The site on this target, a disease resistance R13L4/SHOC-2-like LRR domain-containing protein from Amphimedon queenslandica, poses a mixed chemical problem. The edge of a β-strand offers backbone groups that need hydrogen-bond partners, while the neighbouring loops mingle hydrophobic side chains with charged and polar ones. A binder has to satisfy the backbone and cover the nonpolar surface without stranding a charge.

Target sequence: MVYCMVQYNELRCLPNNVIKLDKLSKIFASYNKLQCLPVDIGQLTNLQYLNISHNSLTVLPHSITSLSHLEELDVSGNSLGALPDGLERLTVLRTFNLSENRLNKIPPNLGEMRNLTKLSLSENKLKALPPLVGLERITEIDLSQNQLNEFPIIRPGKTLK

Starting design, a 66-residue minibinder: MPKDYRAILIRDDGSPIIITYRADDEEDARRLARKEADAGFDVYVFDTETGELILALPAESRRRRR

A model of the two together, with the target as the first chain:
Amino acid sequence: MVYCMVQYNELRCLPNNVIKLDKLSKIFASYNKLQCLPVDIGQLTNLQYLNISHNSLTVLPHSITSLSHLEELDVSGNSLGALPDGLERLTVLRTFNLSENRLNKIPPNLGEMRNLTKLSLSENKLKALPPLVGLERITEIDLSQNQLNEFPIIRPGKTLK
Amino acid sequence: MPKDYRAILIRDDGSPIIITYRADDEEDARRLARKEADAGFDVYVFDTETGELILALPAESRRRRR
């Protein structure tokens, strides 16, 4: 297992050659000043853990959806206003922390991430959520500190026979 | 005053879903979670600041059985 541990620094970008380290399994880059991720971060196909929490990100590159072995993604404490399409391609993601961002909507395909066990959406600007019925393994959802007036649909509901 | 609550929803197989959420008061917190018993969950709601249990409601299907 190969780790990149650069947390608690003043980085404004990840090291230039990080995407060439194709054996990387974990990146710890929390508490920096990152304003962007490499456009081709999806080339890190062995990446299982990505912690970029408490940075200055406003977007995630679309290629993040190519991280097909990613089990944990922590992007909390950034300035994200939207999420990329195709997050359902993260088929083995178990923990997804989106808290402390500026999200006002969640793409419907997040509800197709069948292996999620923990989802944090706290401290955003959400007024509604898409159906989350495909989250069959979910054990924890944090919805606090948003503008929601209903729970999302998390069961198949009355549409079942 | 709005504050955080924790709902524990128990599936038929006994596995839990823990939902942390904000509500305006205890009645609003109960209102949000109570519907989940209609959907088949046993529902327990706690005030996260005091630890107080404010709702304990078995699933609708189990309330109809003895």
């Amino acid at each position: 297992m190969v780790y990149c541990m650069v947390q608690y620094n003043e980085l404004r970008c990840l090291p230039n050659n990080v995407i060439k380290l194709d054996k990387l399994s974990k990146i710890f880059a929390s508490y920096n000043k990152l304003q962007c991720l490499p456009v081709d971060i999806g080339q890190l196909t062995n990446l299982q853990y990505l912690n970029i929490s408490h940075n200055s990100l406003t977007v995630l590159p679309h290629s993040i959806t190519s991280l097909s072995h990613l089990e944990e993604l922590d992007v909390s404490g950034n300035s994200l206003g939207a999420l990329p399409d195709g997050l359902e391609r993260l088929t083995v993601l178990r923990t997804f922390n989106l808290s402390e961002n500026r999200l006002n909507k969640i793409p419907p395909n997040l509800g197709e991430m069948r292996n999620l066990t923990k989802l944090s959406l706290s401290e955003n600007k959400l007024k509604a959520l898409p159906p989350l019925v495909g989250l069959e393994r979910i054990t924890e959802i944090d919805l606090s500190q948003n503008q929601l007036n209903e729970f999302p649909i998390i069961r198949p509901g009355k549409t079942l026979k | 005053m709005p504050k955080d609550y924790r709902a524990i929803l128990i599936r038929d197989d006994g596995s839990p879903i823990i939902i942390t959420y904000r509500a305006d008061d205890e009645e609003d917190a109960r209102r949000l979670a109570r519907k989940e018993a209609d959907a088949g969950f046993d529902v327990y709601v706690f005030d996260t600041e005091t630890g107080e249990l404010i709702l304990a409601l078995p699933a609708e299907s189990r309330r109809r059985r003895r």

Nothing here is measured; every structure and every effect on binding is a computed prediction.

At the start, the binder's second strand pairs with the target through backbone hydrogen bonds, from binder Ile18 and Thr20 to target Thr139, Ile141, Leu143 and Ser144. Binder Ala7, Ile19, Tyr21, Leu32, Ala33 and Glu36 gather around target Phe151. Each candidate is made from the baseline, the best design so far, and compared with it. Mutations are always in the binder.

The first candidate is Y21N, on the second strand, where the tyrosine rests against target Phe151. Predicted affinity for the target after Y21N is sharply reduced. The complex cannot be modelled reliably, so new contacts are unknown. A small polar amide is probably a poor substitute for an aromatic ring beside a phenylalanine.

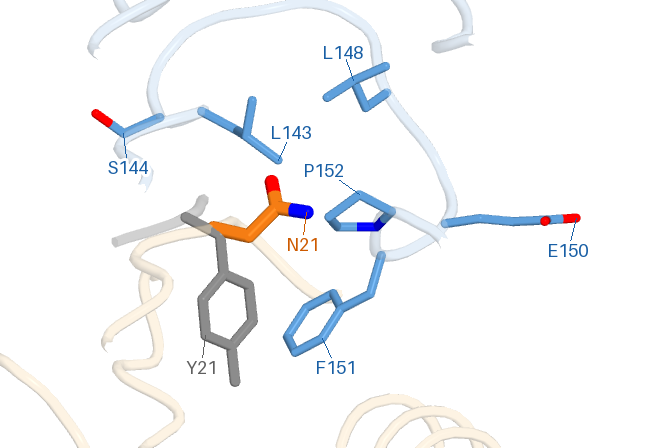
Y21N near target Leu143, Leu148 and Phe151, with the old side chain in gray, the new one in orange and target residues in blue. Dashes in these pictures mark polar contacts in a single prediction; the text counts only contacts that most of the models share.

Y21S replaces the same Phe151-facing tyrosine with serine. Carrying Y21S, the binder is greatly impaired in predicted binding relative to the baseline. Again no dependable arrangement emerges. Serine keeps a hydroxyl, but on a much shorter side chain, and presumably cannot supply the surface of the ring.

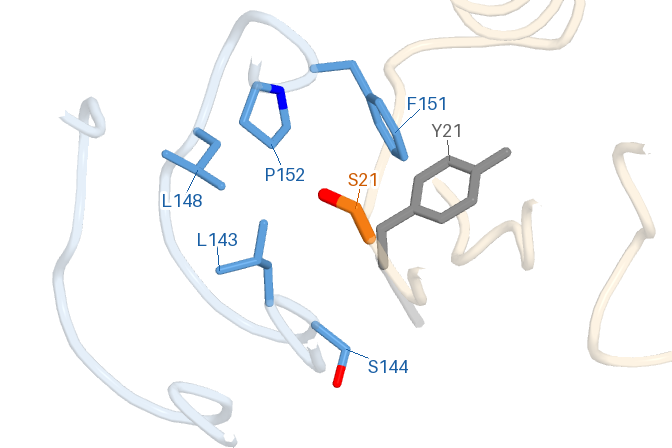
Y21S near target Leu143, Leu148 and Phe151.

R11Y/Y21M pairs methionine at that position with a mutation in the first strand, where Arg11 hydrogen-bonds to the backbone of target Ile138. Modelling suggests that the binder loses much of its affinity. Its placement on the target is uncertain, and the loss could come from either mutation or both.

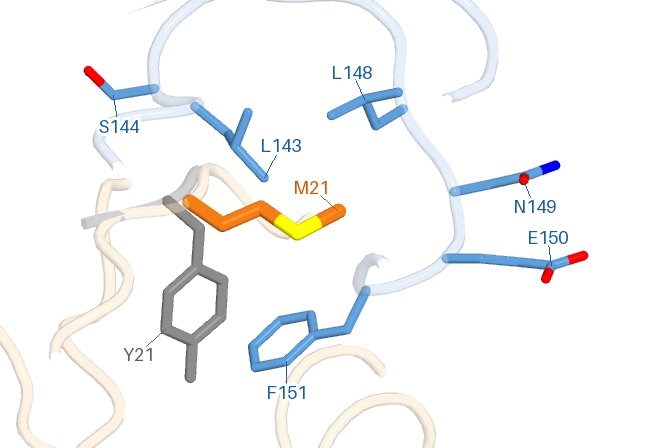
Y21M near target Leu143, Glu150 and Phe151.

I17V removes a methyl group from a second-strand residue that lies against target Ile138. Predicted affinity after I17V is essentially unchanged, and the baseline stays. Valine still reaches Ile138, which may be why the trim is tolerated. Elsewhere, binder Arg11 and Phe41 gain contact with target Pro156, while binder Leu32 loses Phe151.

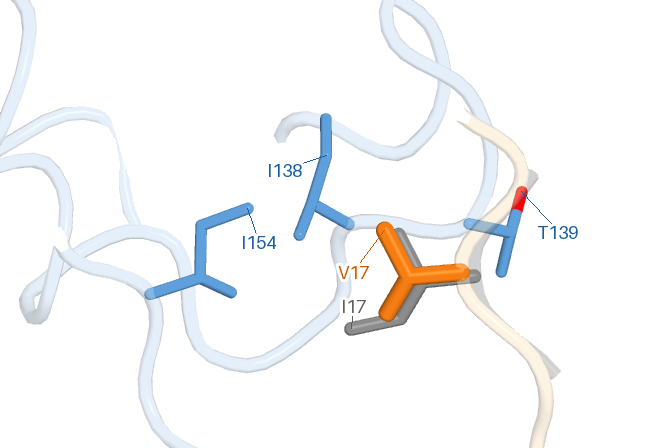
I17V with target Ile138, Thr139 and Ile154.

T20R/A39Q changes Thr20, which pairs with the target strand and leans on target Asp142, and the helix residue Ala39, which only grazes target Arg155. With both mutations, the binder is improved in predicted binding and becomes the baseline. Arg20 keeps the threonine's contacts and adds a salt bridge to target Glu140, while Gln39 just brushes target Pro156. A positive charge plausibly suits this acidic face of the strand, though neither mutation is tested alone.

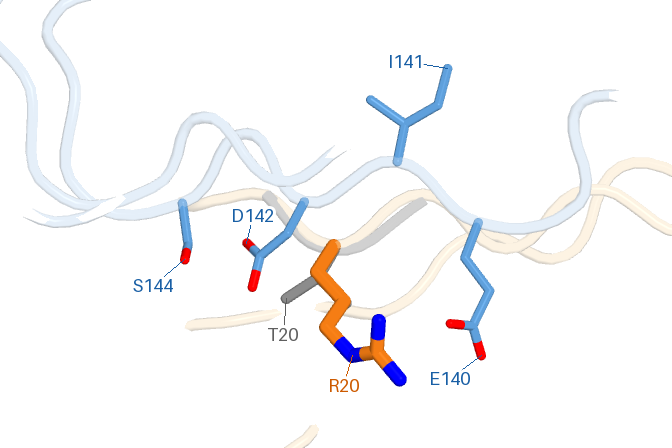
T20R with target Glu140, Ile141, Asp142 and Ser144.

P16R/K35H alters two marginal residues: Pro16, on the second strand, skims target Ile138 and Thr139, and Lys35, on the helix, skims target Glu150. Modelling suggests that the binder loses affinity. Arg16 is as peripheral as the proline, and His35 makes no lasting contact. These faint contacts do not explain the loss.

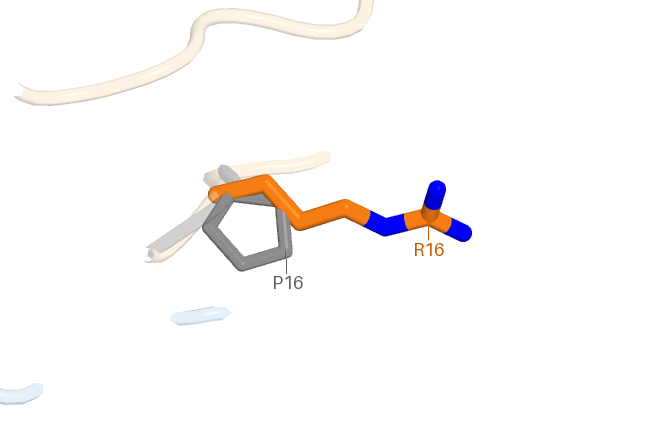
P16R, with no target residue close enough to be drawn.

I19L moves the branch point of a second-strand side chain that sits against target Leu143 and Phe151. Predicted affinity after I19L is reduced. Leucine keeps both partners and binder Ile17 gains target Ile141, but binder Ala7 loses Phe151 and binder Phe41 loses target Arg155. The new shape may fit less well among these particular neighbours.

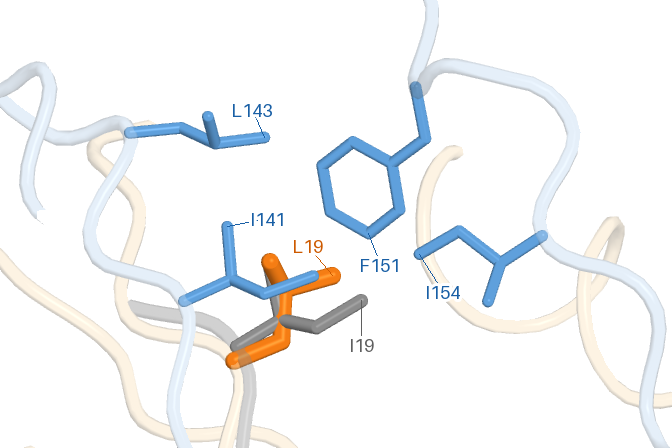
I19L with target Ile141, Leu143, Phe151 and Ile154.

I17F puts an aromatic ring in place of the isoleucine touching target Ile138. Carrying it, the binder is expected to bind far less well than the baseline. Phe17 reaches target Thr139 and Ile154 as well as Ile138, so wider contact is no guarantee of a gain. Since valine is tolerated, the ring is probably too bulky here.

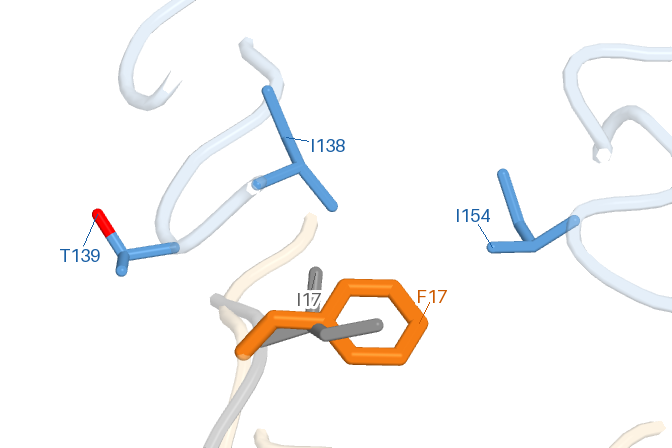
I17F with target Ile138, Thr139 and Ile154.

Y21L offers target Phe151 an aliphatic partner instead of the tyrosine. Modelling suggests a large loss of affinity, and yields no trustworthy complex. Taken with the other replacements at this position, this implies that hydrophobicity alone is not enough, and that the size or flat shape of tyrosine matters.

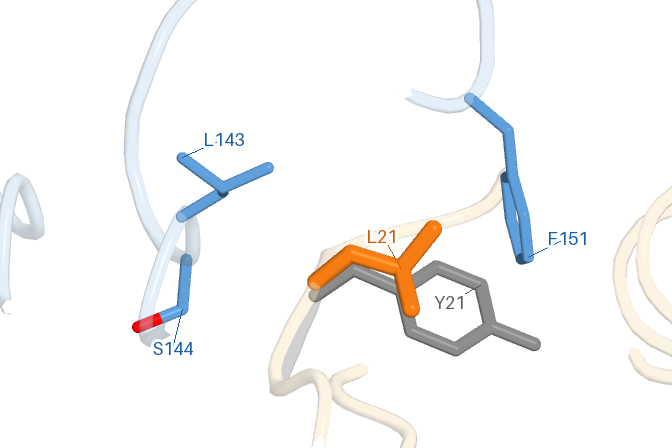
Y21L with target Leu143, Ser144 and Phe151.

R31H/L32A changes adjacent helix residues. Arg31 lightly touches target Asn149, and Leu32 in the baseline covers target Asn149, Glu150 and Phe151. Predicted affinity after R31H/L32A is greatly reduced. His31 has no persistent partner, and Ala32 retains only Phe151. Thinner coverage of this loop is a likely cause, but the two effects cannot be separated.

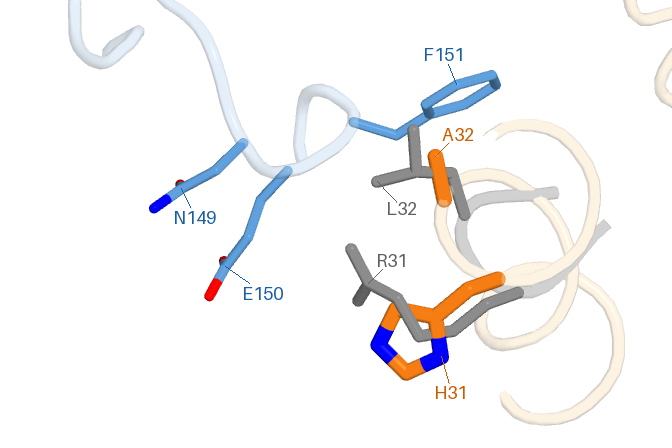
R31H/L32A with target Asn149, Glu150 and Phe151.

R20N/F41W replaces the arginine bridging to target Glu140 and a loop phenylalanine that lies along target Ile154, Arg155 and Pro156. The binder is strongly impaired in predicted binding. Asn20 loses the salt bridge and the backbone bond to target Ser144, and Trp41 holds only Arg155. Binder Ile17 gains Ile154 and binder Glu36 gains Arg155, but binder Ala7 and Ile19 lose target Phe151 and Leu143, respectively. Both the missing charge and the larger ring may contribute.

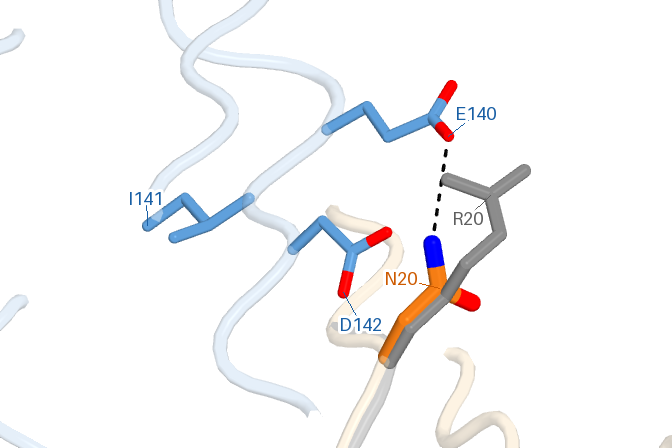
R20N with target Glu140, Ile141 and Asp142.

R22T shortens a second-strand residue that rests on target Gln145. Modelling suggests that the binder gains affinity, and this candidate becomes the baseline. Thr22 hydrogen-bonds to the backbone of Gln145. A compact, strand-friendly side chain probably makes a polar contact here with little crowding or loss of flexibility.

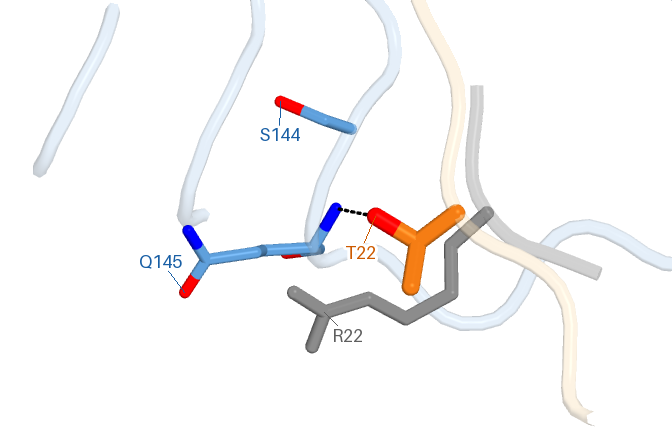
R22T with target Ser144 and Gln145.

D13M/L32V changes a loop aspartate that grazes target Lys158, Thr159 and Leu160, along with the leucine spanning target Asn149 to Phe151. Predicted affinity is sharply reduced. Met13 finds no stable contact, Val32 no longer reaches Asn149, and binder Arg11 loses its bond to target Ile138. Shortening residue 32 again accompanies a loss, although removing an acid near Lys158 could also matter.

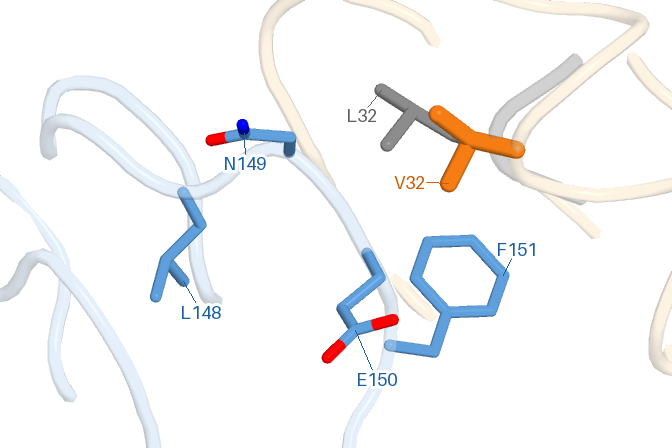
L32V with target Leu148, Asn149, Glu150 and Phe151.

R11P/I18F replaces Arg11, which bonds to the backbone of target Ile138 and touches target Pro156, and Ile18, whose backbone pairs with target Thr139 and Ile141. Relative to the baseline, the binder is impaired in predicted binding. Phe18 preserves the pairing and binder Arg20 gains side-chain contact with target Ser144, but Pro11 has no consistent partner. Proline cannot donate a hydrogen bond and tends to disturb strands, making it a plausible but unproven cause.

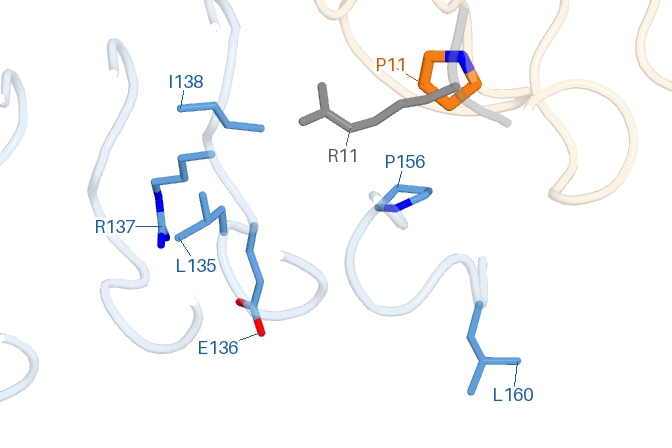
R11P near target Arg137, Ile138 and Pro156.

I18V/T22Q trims the same pairing isoleucine and lengthens the threonine bonded to target Gln145. Modelling suggests that the binder loses affinity. Val18 keeps the pairing, while Gln22 keeps a bond to the Gln145 backbone and also presses against target Ser144 and Gln145. The contacts show no clear defect; a floppier residue 22 or a smaller residue 18 might be responsible.

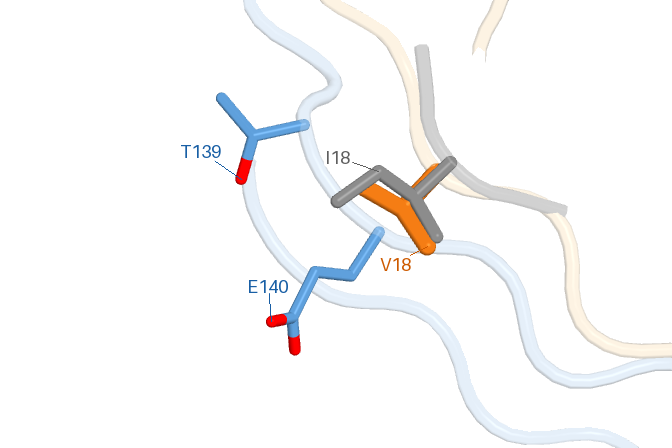
I18V with target Thr139 and Glu140.

R20I/F41H changes Arg20, which in this baseline pairs with the target strand and touches Asp142 without a steady salt bridge, and Phe41, which covers target Ile154, Arg155 and Pro156. Predicted affinity is greatly reduced. Ile20 maintains the pairing but lays a nonpolar group against target Glu140 and Asp142, and His41 only skims the loop. Either the mismatch with the acids or the weaker loop contact could account for this.

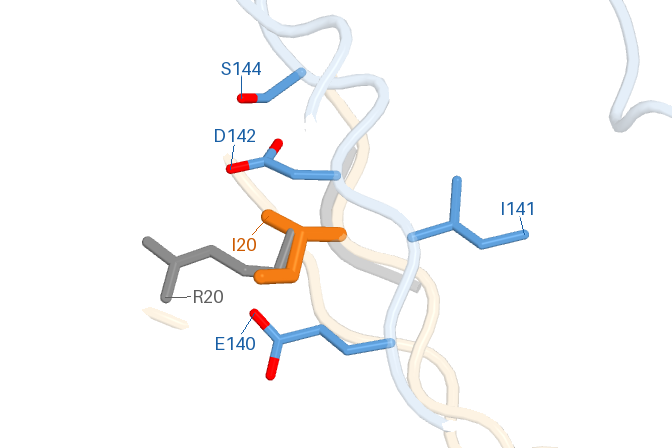
R20I with target Glu140, Ile141, Asp142 and Ser144.

T22Y places a large ring where threonine bonds to the backbone of target Gln145. Carrying T22Y, the binder is severely impaired in predicted binding. Tyr22 lies against target Ser144 and Gln145 and hydrogen-bonds to the latter, though the backbone bond is gone. Alongside arginine and glutamine, this suggests that the position prefers a small residue.

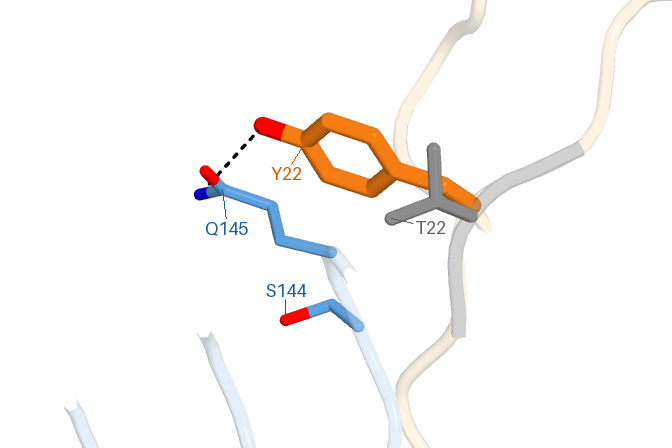
T22Y with target Ser144 and Gln145.

E36Y/F46Y changes a helix glutamate lying against target Phe151 and a third-strand phenylalanine with no regular target contact. Modelling suggests that the binder gains affinity, and both mutations enter the baseline. Tyr36 touches target Phe151 and Ile154 and hydrogen-bonds to the backbone of target Pro152, while Tyr46 stays out of the interface. Binder Lys35 now bonds to the Phe151 backbone and binder Thr22 meets target Ser144. Binder Ile19 trades Phe151 for target Ile141, binder Ala7 loses Phe151, and binder Arg11 loses target Pro156. A ring probably suits this nonpolar patch better than a carboxylate, though F46Y may contribute indirectly.

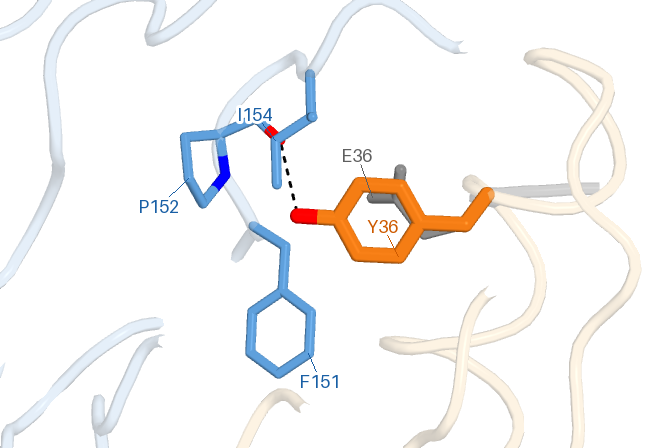
E36Y with target Phe151, Pro152 and Ile154.

I19L/A33V changes Ile19, now against target Ile141 and Leu143, and the helix residue Ala33, now only at the fringe of target Phe151. Predicted affinity is improved, and the pair is carried forward. Leu19 keeps both partners, and it and Val33 each reach Phe151. Binder Ile17 gains Ile141, and binder Asp38 and Gln39 bond to the backbone of target Lys158 and Arg155, respectively, while binder Arg20 loses its bond to target Ser144. Since I19L alone lowers predicted affinity in an earlier baseline, leucine's value seems to depend on neighbours such as Val33 and Tyr36, unless A33V supplies the gain itself.

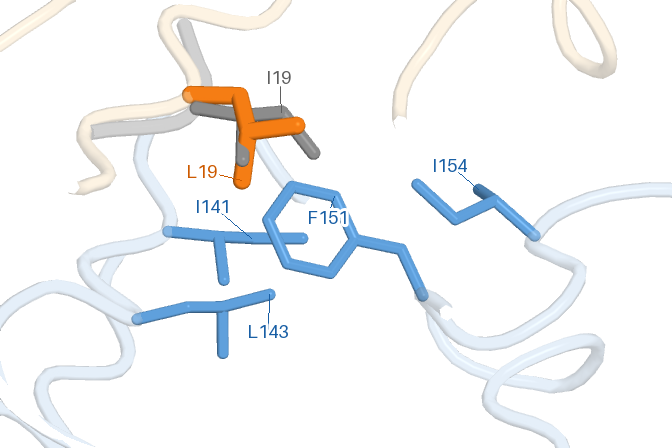
I19L with target Ile141, Leu143, Phe151 and Ile154.

That candidate is the best overall. It carries I19L/T20R/R22T/A33V/E36Y/A39Q/F46Y, has a confidently modelled interface, and is predicted to bind far better than the starting design.

Final design: MPKDYRAILIRDDGSPIILRYTADDEEDARRLVRKYADQGFDVYVYDTETGELILALPAESRRRRR

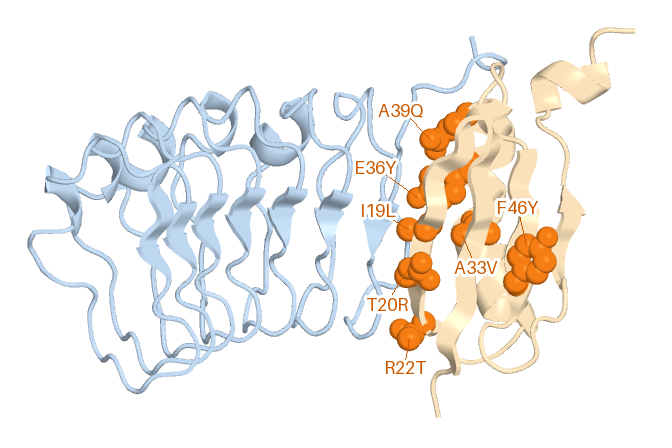
The whole final complex, with the target in pale blue, the binder in pale orange and the side chains that differ from the start as orange spheres.

For this target, the predictions favor a binder strand that pairs through residues 18 and 20 with target Thr139, Ile141 and Leu143. Along it, they favor a modest aliphatic residue at 17 against target Ile138, arginine at 20 beside the acidic Glu140 and Asp142, and a small polar threonine at 22 by Gln145. Around target Phe151 they favor a close-fitting hydrophobic cluster: binder Tyr21, Leu32, Val33 and Tyr36, with isoleucine or leucine at 19 chosen to suit its neighbours. At the rim, the best model has binder Phe41 against target Ile154 and Arg155, binder Asp12 in a salt bridge with target Lys158, and binder Arg11, Arg31, Lys35, Asp38 and Gln39 bonding to the backbone of the target's loops.

The predictions argue most clearly against giving up the tyrosine at 21 or placing aromatic bulk at 17 or 22. On the weaker evidence of paired mutations, they also discourage shortening Leu32 and replacing Arg11, Arg20 or Phe41.